Side-chain replacements in a minibinder against a DUF1844 protein

The target is a DUF1844 domain-containing protein from Bacteroidota.

Target sequence: MKLPVFKNLAKNVSIEAMETALEVLEVYADSPAVKEPEQEVIGEMISNICGAMEMKQMMEEEGLDERTAANTFMQRVMGSIDK

Starting minibinder sequence: MSKQDLKDLARLEELLPQMQKAYAQAKADVKANGGLSEKEKAKALWNAAKILRQAVRIGVKSDEPKVQALAREVKLTYFRMYFYLINN

Structure prediction before any mutation:
Amino acid sequence: MKLPVFKNLAKNVSIEAMETALEVLEVYADSPAVKEPEQEVIGEMISNICGAMEMKQMMEEEGLDERTAANTFMQRVMGSIDK
Amino acid sequence: MSKQDLKDLARLEELLPQMQKAYAQAKADVKANGGLSEKEKAKALWNAAKILRQAVRIGVKSDEPKVQALAREVKLTYFRMYFYLINN
Repeated sequence: MKLPVFKNLAKNVSIEAMETALEVLEVYADSPAVKEPEQEVIGEMISNICGAMEMKQMMEEEGLDERTAANTFMQRVMGSIDK
Repeated sequence: MSKQDLKDLARLEELLPQMQKAYAQAKADVKANGGLSEKEKAKALWNAAKILRQAVRIGVKSDEPKVQALAREVKLTYFRMYFYLINN
């Protein structure tokens, strides 16, 4: 997991731009010319971008600063693993 | 609640069980095989990411709290699956 990547994206990139990037990456990775190792990297990017979008939405909706939003996100995710 | 909000809720109600099934299947596969290869994990997450993106798109565009909450459930289920797989 790459929390510094989440924070940097949430700070510097709009939710709209991140949504557009996700659309581009999905179309790009669906091409037959894109090999499985490349798809694996792109899949990681999609996961990190979606995480950053959630953190940014939390910041905007809940009034949380960047560090608090990232910590809250991780607590909600990690606290429910292997319930 | 608008007509679009009802449509969005209906879509998310379809997506949530799909994501839950993906996570349950990943757990079952890890247990049955004593783990998954990095390639198998990536494939499972790639397929789940298609569900994730649909929920993210709906949730980001909606102002309705019920839509946002249900989209969040799909997103959280994905990330629980993600962190489960990277730890197993």

Every structure and every effect on binding described here is a computed prediction, not a measurement.

The first mutant, W46→F in binder helix 2, is predicted to be a neutral change. Tryptophan rests against the target's A29 and G43, while phenylalanine keeps A29 and trades G43 for Q39. The smaller aromatic ring seems an adequate substitute, and the starting design remains the current lead.

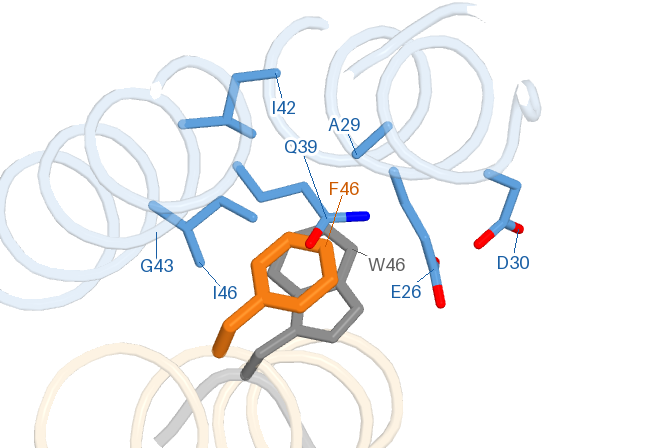
W46→F near target A29, Q39 and G43, with the old side chain gray, the new one orange and target residues blue. In every panel, a dashed line is a polar contact in that particular model; the text goes by what most predictions agree on, which may be fewer bonds.

With I86→F in binder helix 3, predicted binding stays put. Isoleucine only grazes the target's M1, and phenylalanine makes no lasting contact. Extra hydrophobic bulk apparently finds nothing to cover at this edge of the interface.

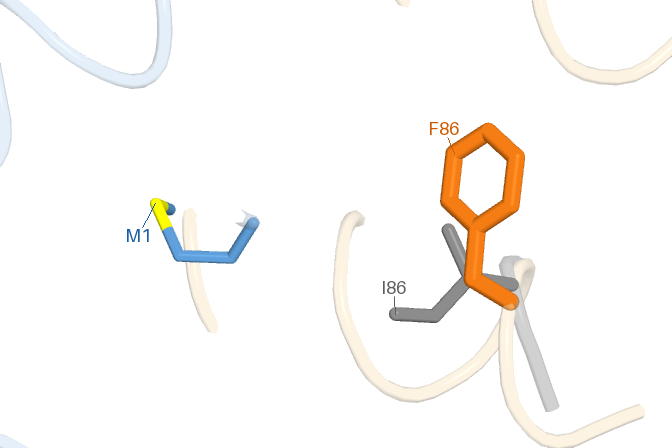
I86→F beside target M1.

Q68→H, also in helix 3, holds modelled binding steady against the current lead. Glutamine hardly reaches the target's E61, whereas histidine forms a hydrogen bond with it. Such a bond may bring little net benefit when water can satisfy both partners equally well.

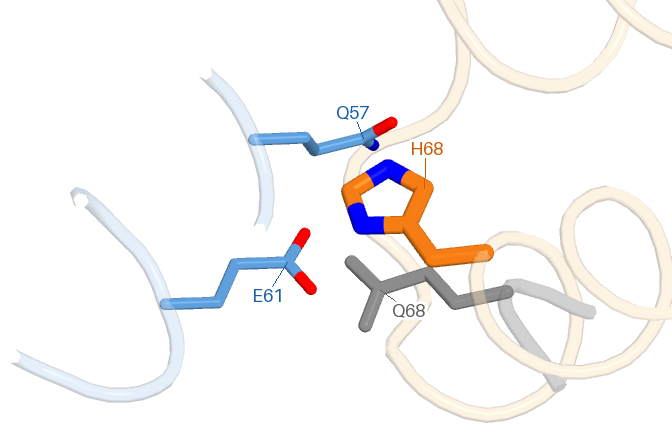
Q68→H with target Q57 and E61.

On this prediction, W46→N would make binding weaker. Asparagine loses the tryptophan's packing against target A29 and G43, and the salt bridge from binder K39 to target E36 disappears too. Since phenylalanine is tolerated, the likely need here is a broad nonpolar face, which a short amide cannot supply.

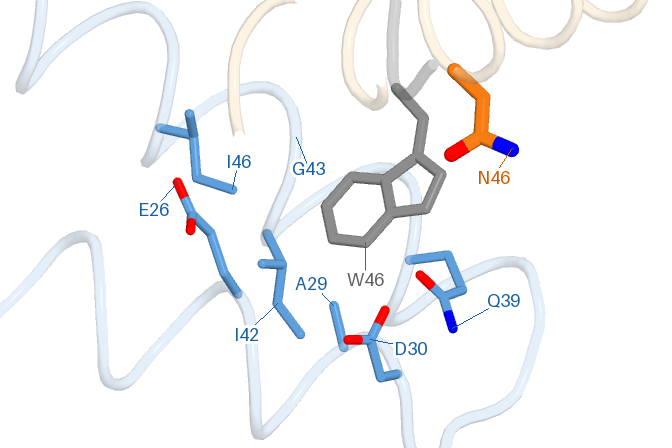
W46→N with target A29, Q39 and G43.

V56→L in helix 2 gives what is predicted to be a worse binder. Valine fits against the target's C50 and M53, but leucine keeps only C50. Both side chains are hydrophobic, so shape is the probable cause, with compact valine suiting the space better than the longer leucine.

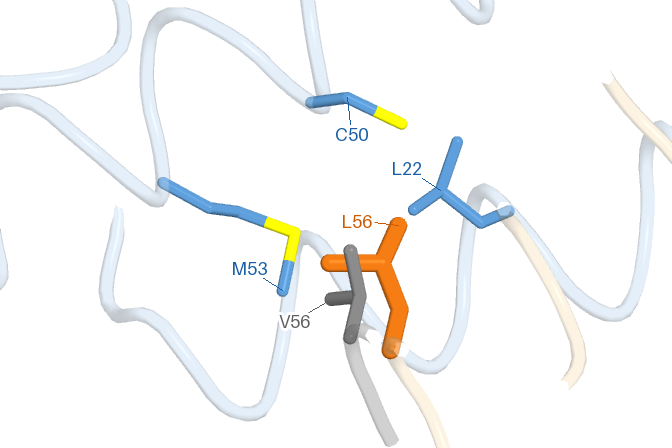
V56→L with target L22, C50 and M53.

For A42→Y in helix 2, computed binding stays where it is. Alanine already lies against target E40, and tyrosine extends the contact to Q39. Laying a ring over these flexible polar side chains seems to add little.

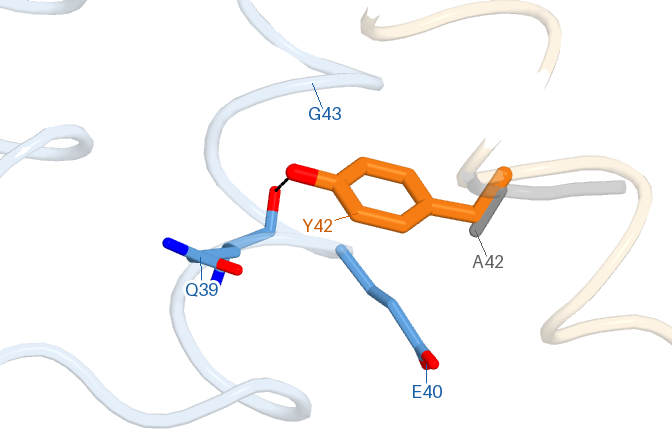
A42→Y with target Q39, E40 and G43.

F83→Q in helix 3 leaves predicted binding level with the current lead. Phenylalanine covers a hydrophobic target patch made of M1, M74, V77 and M78. Glutamine gives up M74, keeps the rest and reaches I81, which may explain why a polar residue is tolerated on so nonpolar a surface.

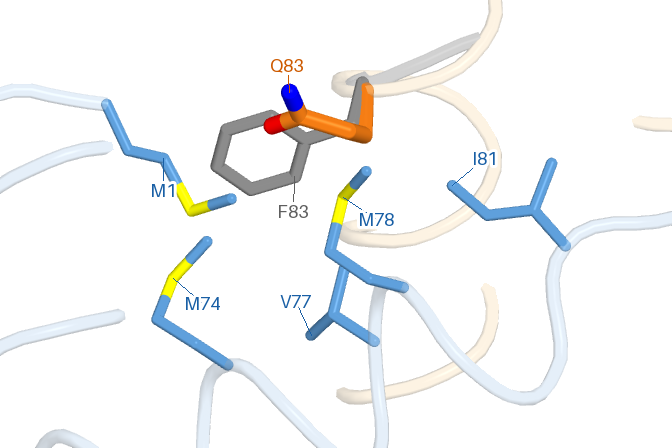
F83→Q among target M1, M74, V77, M78 and I81.

As modelled, R72→E in helix 3 would make binding no different. Arginine leans on target E54 and forms salt bridges with E54 and E61, though it sits near the target's positive R76. Glutamate loses those bridges and puts a negative charge beside E54, while binder K75 loses its hydrogen bond to target Q57. Relief of repulsion from R76 may compensate in part, but the contacts do not fully explain the tie.

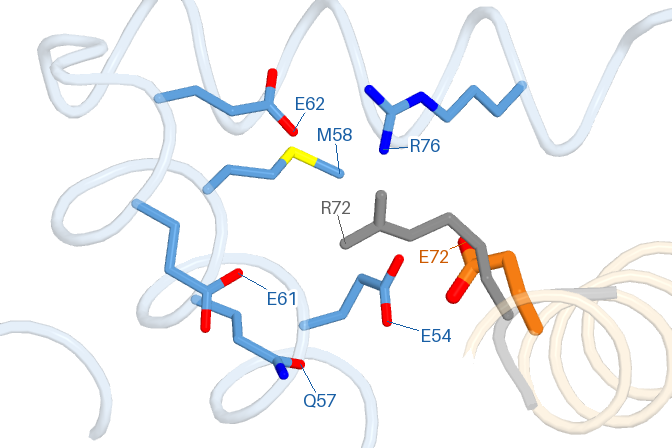
R72→E with target E54, Q57, E61 and R76.

Y78→F in helix 3 is expected to yield a poorer binder. Tyrosine both presses against target S47 and hydrogen-bonds to it, while phenylalanine only brushes it. Because the replacement removes just the hydroxyl, it suggests that this particular hydrogen bond matters, perhaps also by holding the ring in place.

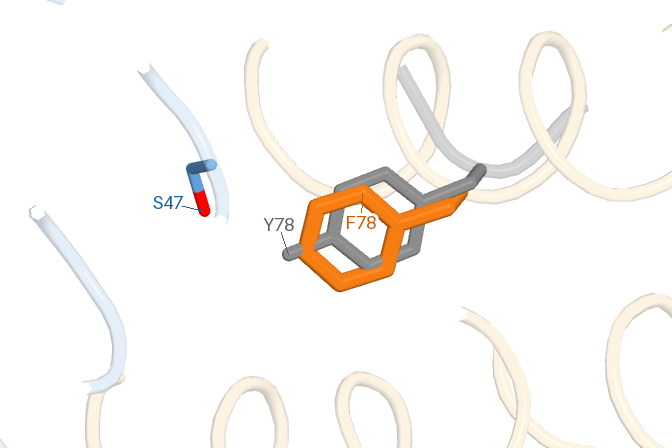
Y78→F beside target S47.

With A28→K in binder helix 1, predicted binding does not move. Neither side chain keeps in touch with the target, so the added positive charge presumably has no partner within reach.

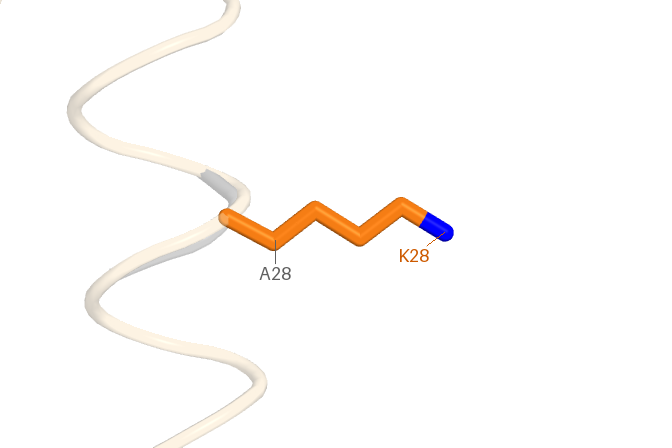
A28→K, with no target residue close enough to draw.

R53→A in helix 2 improves modelled binding over the current lead. Arginine lies against target E26 and forms a salt bridge with it, whereas alanine only skims L22 and I46. The gains appear elsewhere: binder K43 hydrogen-bonds to target Q39, binder A49 meets target I46, and binder K50 meets target A29. Meanwhile, binder W46 leaves target G43, and binder R72 loses its bridges to target E54 and E61. A plausible reading is that removing a bulky side chain lets helix 2 settle into a better position, outweighing the lost charge pairs. This mutant becomes the current lead.

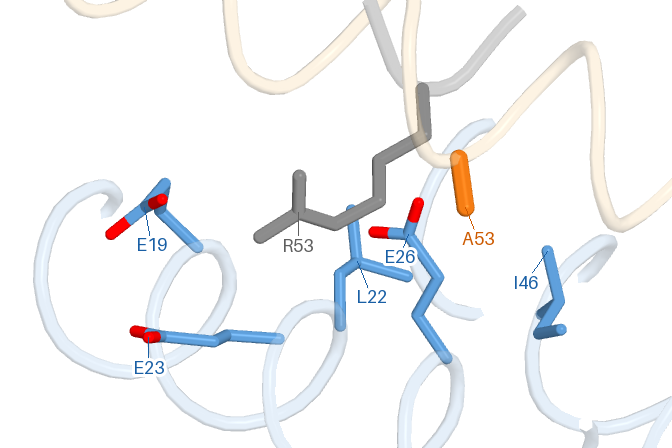
R53→A with target L22, E26 and I46.

On this prediction, adding I86→E would leave binding unchanged. Isoleucine now has no stable contact with the target, and glutamate merely grazes target M1. The position seems too peripheral for its charge to matter.

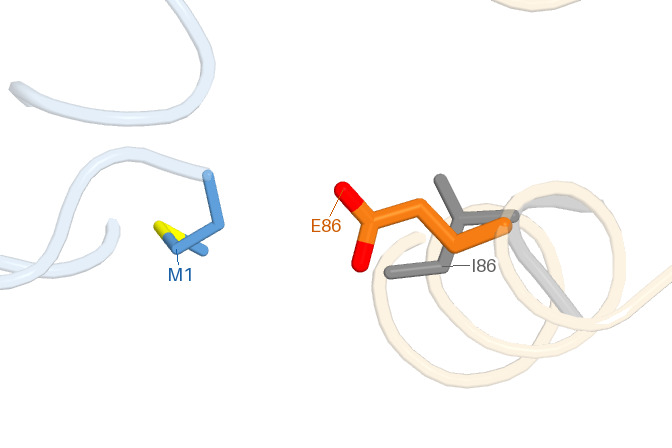
I86→E beside target M1.

Q54→N in helix 2 is computed to be neutral. Binder Q54 rests on target E26, and the shorter asparagine scarcely reaches it. That contact probably contributes little.

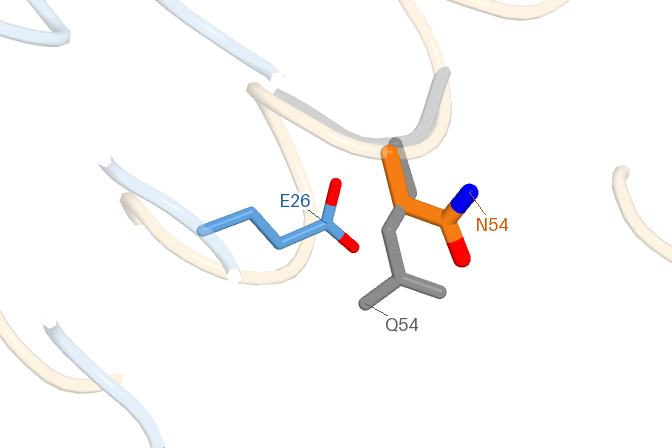
Q54→N beside target E26.

With W46→F, now made alongside A53, predicted binding goes up. Both rings sit against target A29, Q39 and I42, so the contacts alone do not explain the gain. The same replacement is neutral in the starting design, which suggests that R53→A alters the fit in a way that favors the smaller ring. A neutral replacement can therefore be worth retesting once its surroundings change. The current lead now carries F46 and A53.

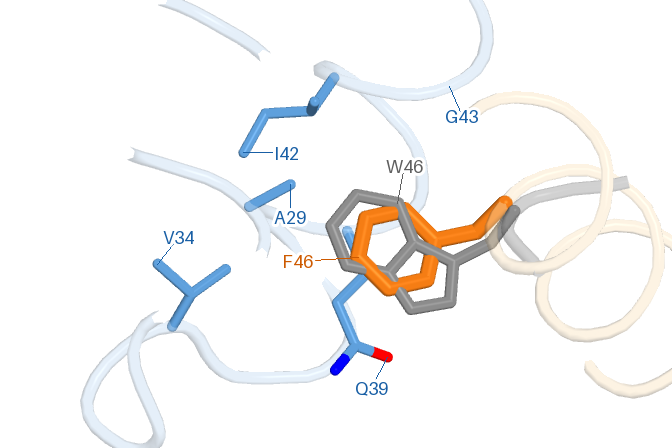
W46→F with target A29, V34, Q39, I42 and G43.

I86→E, repeated on this new lead, keeps modelled binding steady. Glutamate again makes only glancing contact with target M1, where isoleucine has no steady contact. The salt bridge from binder R72 to target E54 returns without evident benefit, and the replacement is not kept.

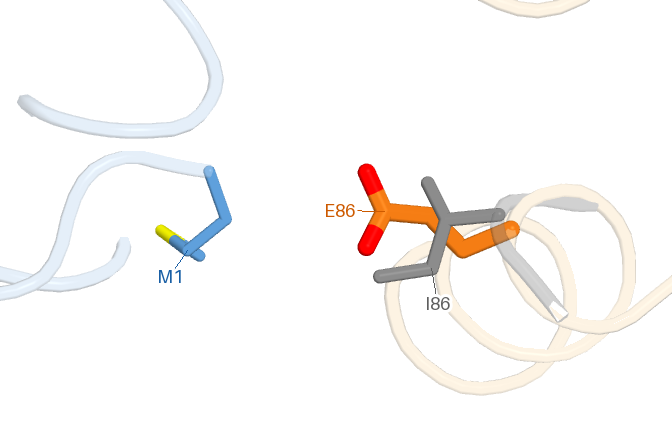
I86→E and the nearby target M1.

By this calculation, F83→V would make binding neither stronger nor weaker. Phenylalanine here touches target M1, M74 and V77, while valine touches M78 instead. Together with the glutamine mutant, this suggests that an extensively packed residue need not be an essential one.

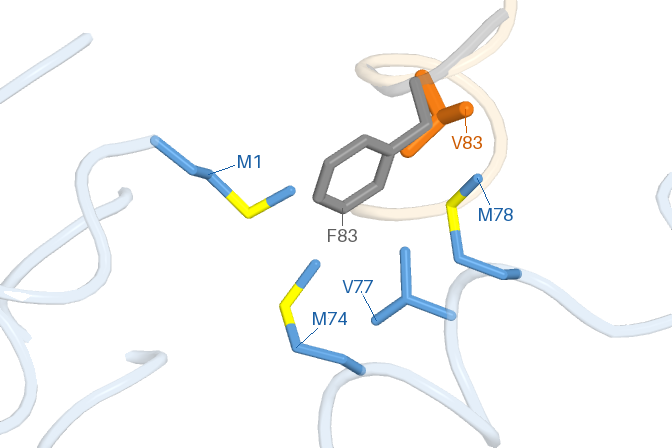
F83→V among target M1, M74, V77 and M78.

R57→K in helix 2 is predicted to give a weaker binder. Arginine stretches across target E19, L22 and E23, forming salt bridges with E19, E23 and E26. Lysine loses L22 and retains only the bridge to E26, and binder V60 also parts from target E19. The charge is the same, so the difference probably lies in arginine's broad guanidinium group, which can engage several carboxylates at once.

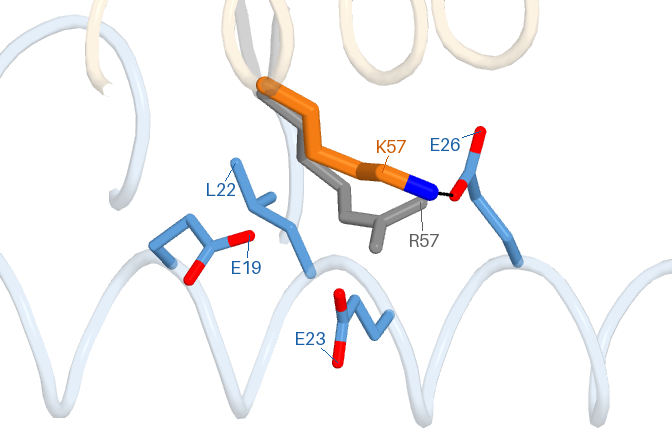
R57→K with target E19, L22, E23 and E26.

With K75→L in helix 3, computed binding rises. Lysine forms a salt bridge with target E54, whereas leucine nestles against both C50 and E54. Binder R72 regains its own bridge to target E54, binder F79 reaches target G51, and binder A53 takes over from Q54 in packing against target E26. Leucine likely helps by covering the nonpolar surface around C50 while R72 satisfies the neighboring charge. L75 joins F46 and A53 in the current lead.

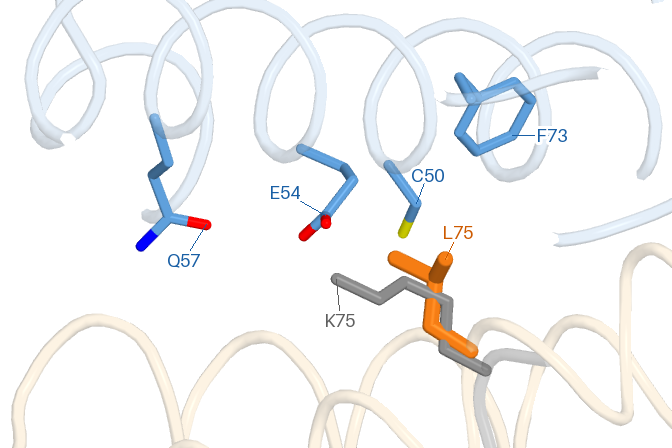
K75→L with target C50, E54, Q57 and F73.

Q54→E holds predicted binding even with the current lead. The binder's glutamine now makes only slight contact with target E26, and glutamate forms a backbone hydrogen bond with that residue. Any benefit may be offset by bringing like charges together, and the lead is unchanged.

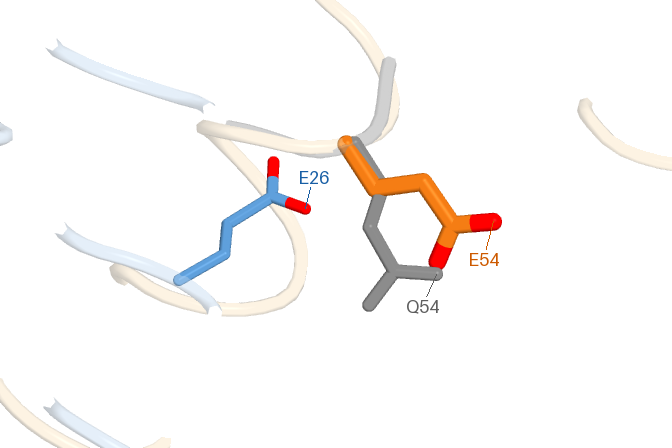
Q54→E beside target E26.

The best design overall combines W46→F, R53→A and K75→L. It is predicted to bind far better than the starting design, and its interface is modelled with confidence.

Final minibinder sequence: MSKQDLKDLARLEELLPQMQKAYAQAKADVKANGGLSEKEKAKALFNAAKILAQAVRIGVKSDEPKVQALAREVLLTYFRMYFYLINN

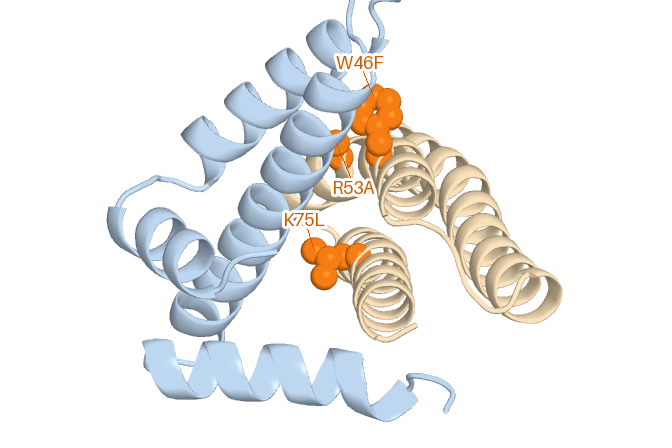
The final complex, with the target pale blue, the binder pale orange and side chains that differ from the start shown as orange spheres.

Against this target, the predictions favor a binder whose helices 2 and 3 offer closely fitting nonpolar side chains alongside well-placed polar ones. On helix 2, that means an aromatic ring at 46 against target A29, Q39 and I42, preferably phenylalanine once position 53 is a small alanine. It also means valine at 56 against target C50 and M53, and arginine at 57 facing the target's acidic E19, E23 and E26. On helix 3, the predictions favor leucine at 75 beside target C50 and tyrosine at 78 to hydrogen-bond with target S47. Binder F79, R80 and Y82 also line the interface, though no mutant tests them.

Binder positions 28, 42, 54, 68, 72, 83 and 86 accept the replacements tried with little predicted effect. The choices to avoid, on these predictions, are a short polar residue at 46, a bulky arginine at 53, leucine at 56, lysine at 57 or 75, and loss of the hydroxyl at 78.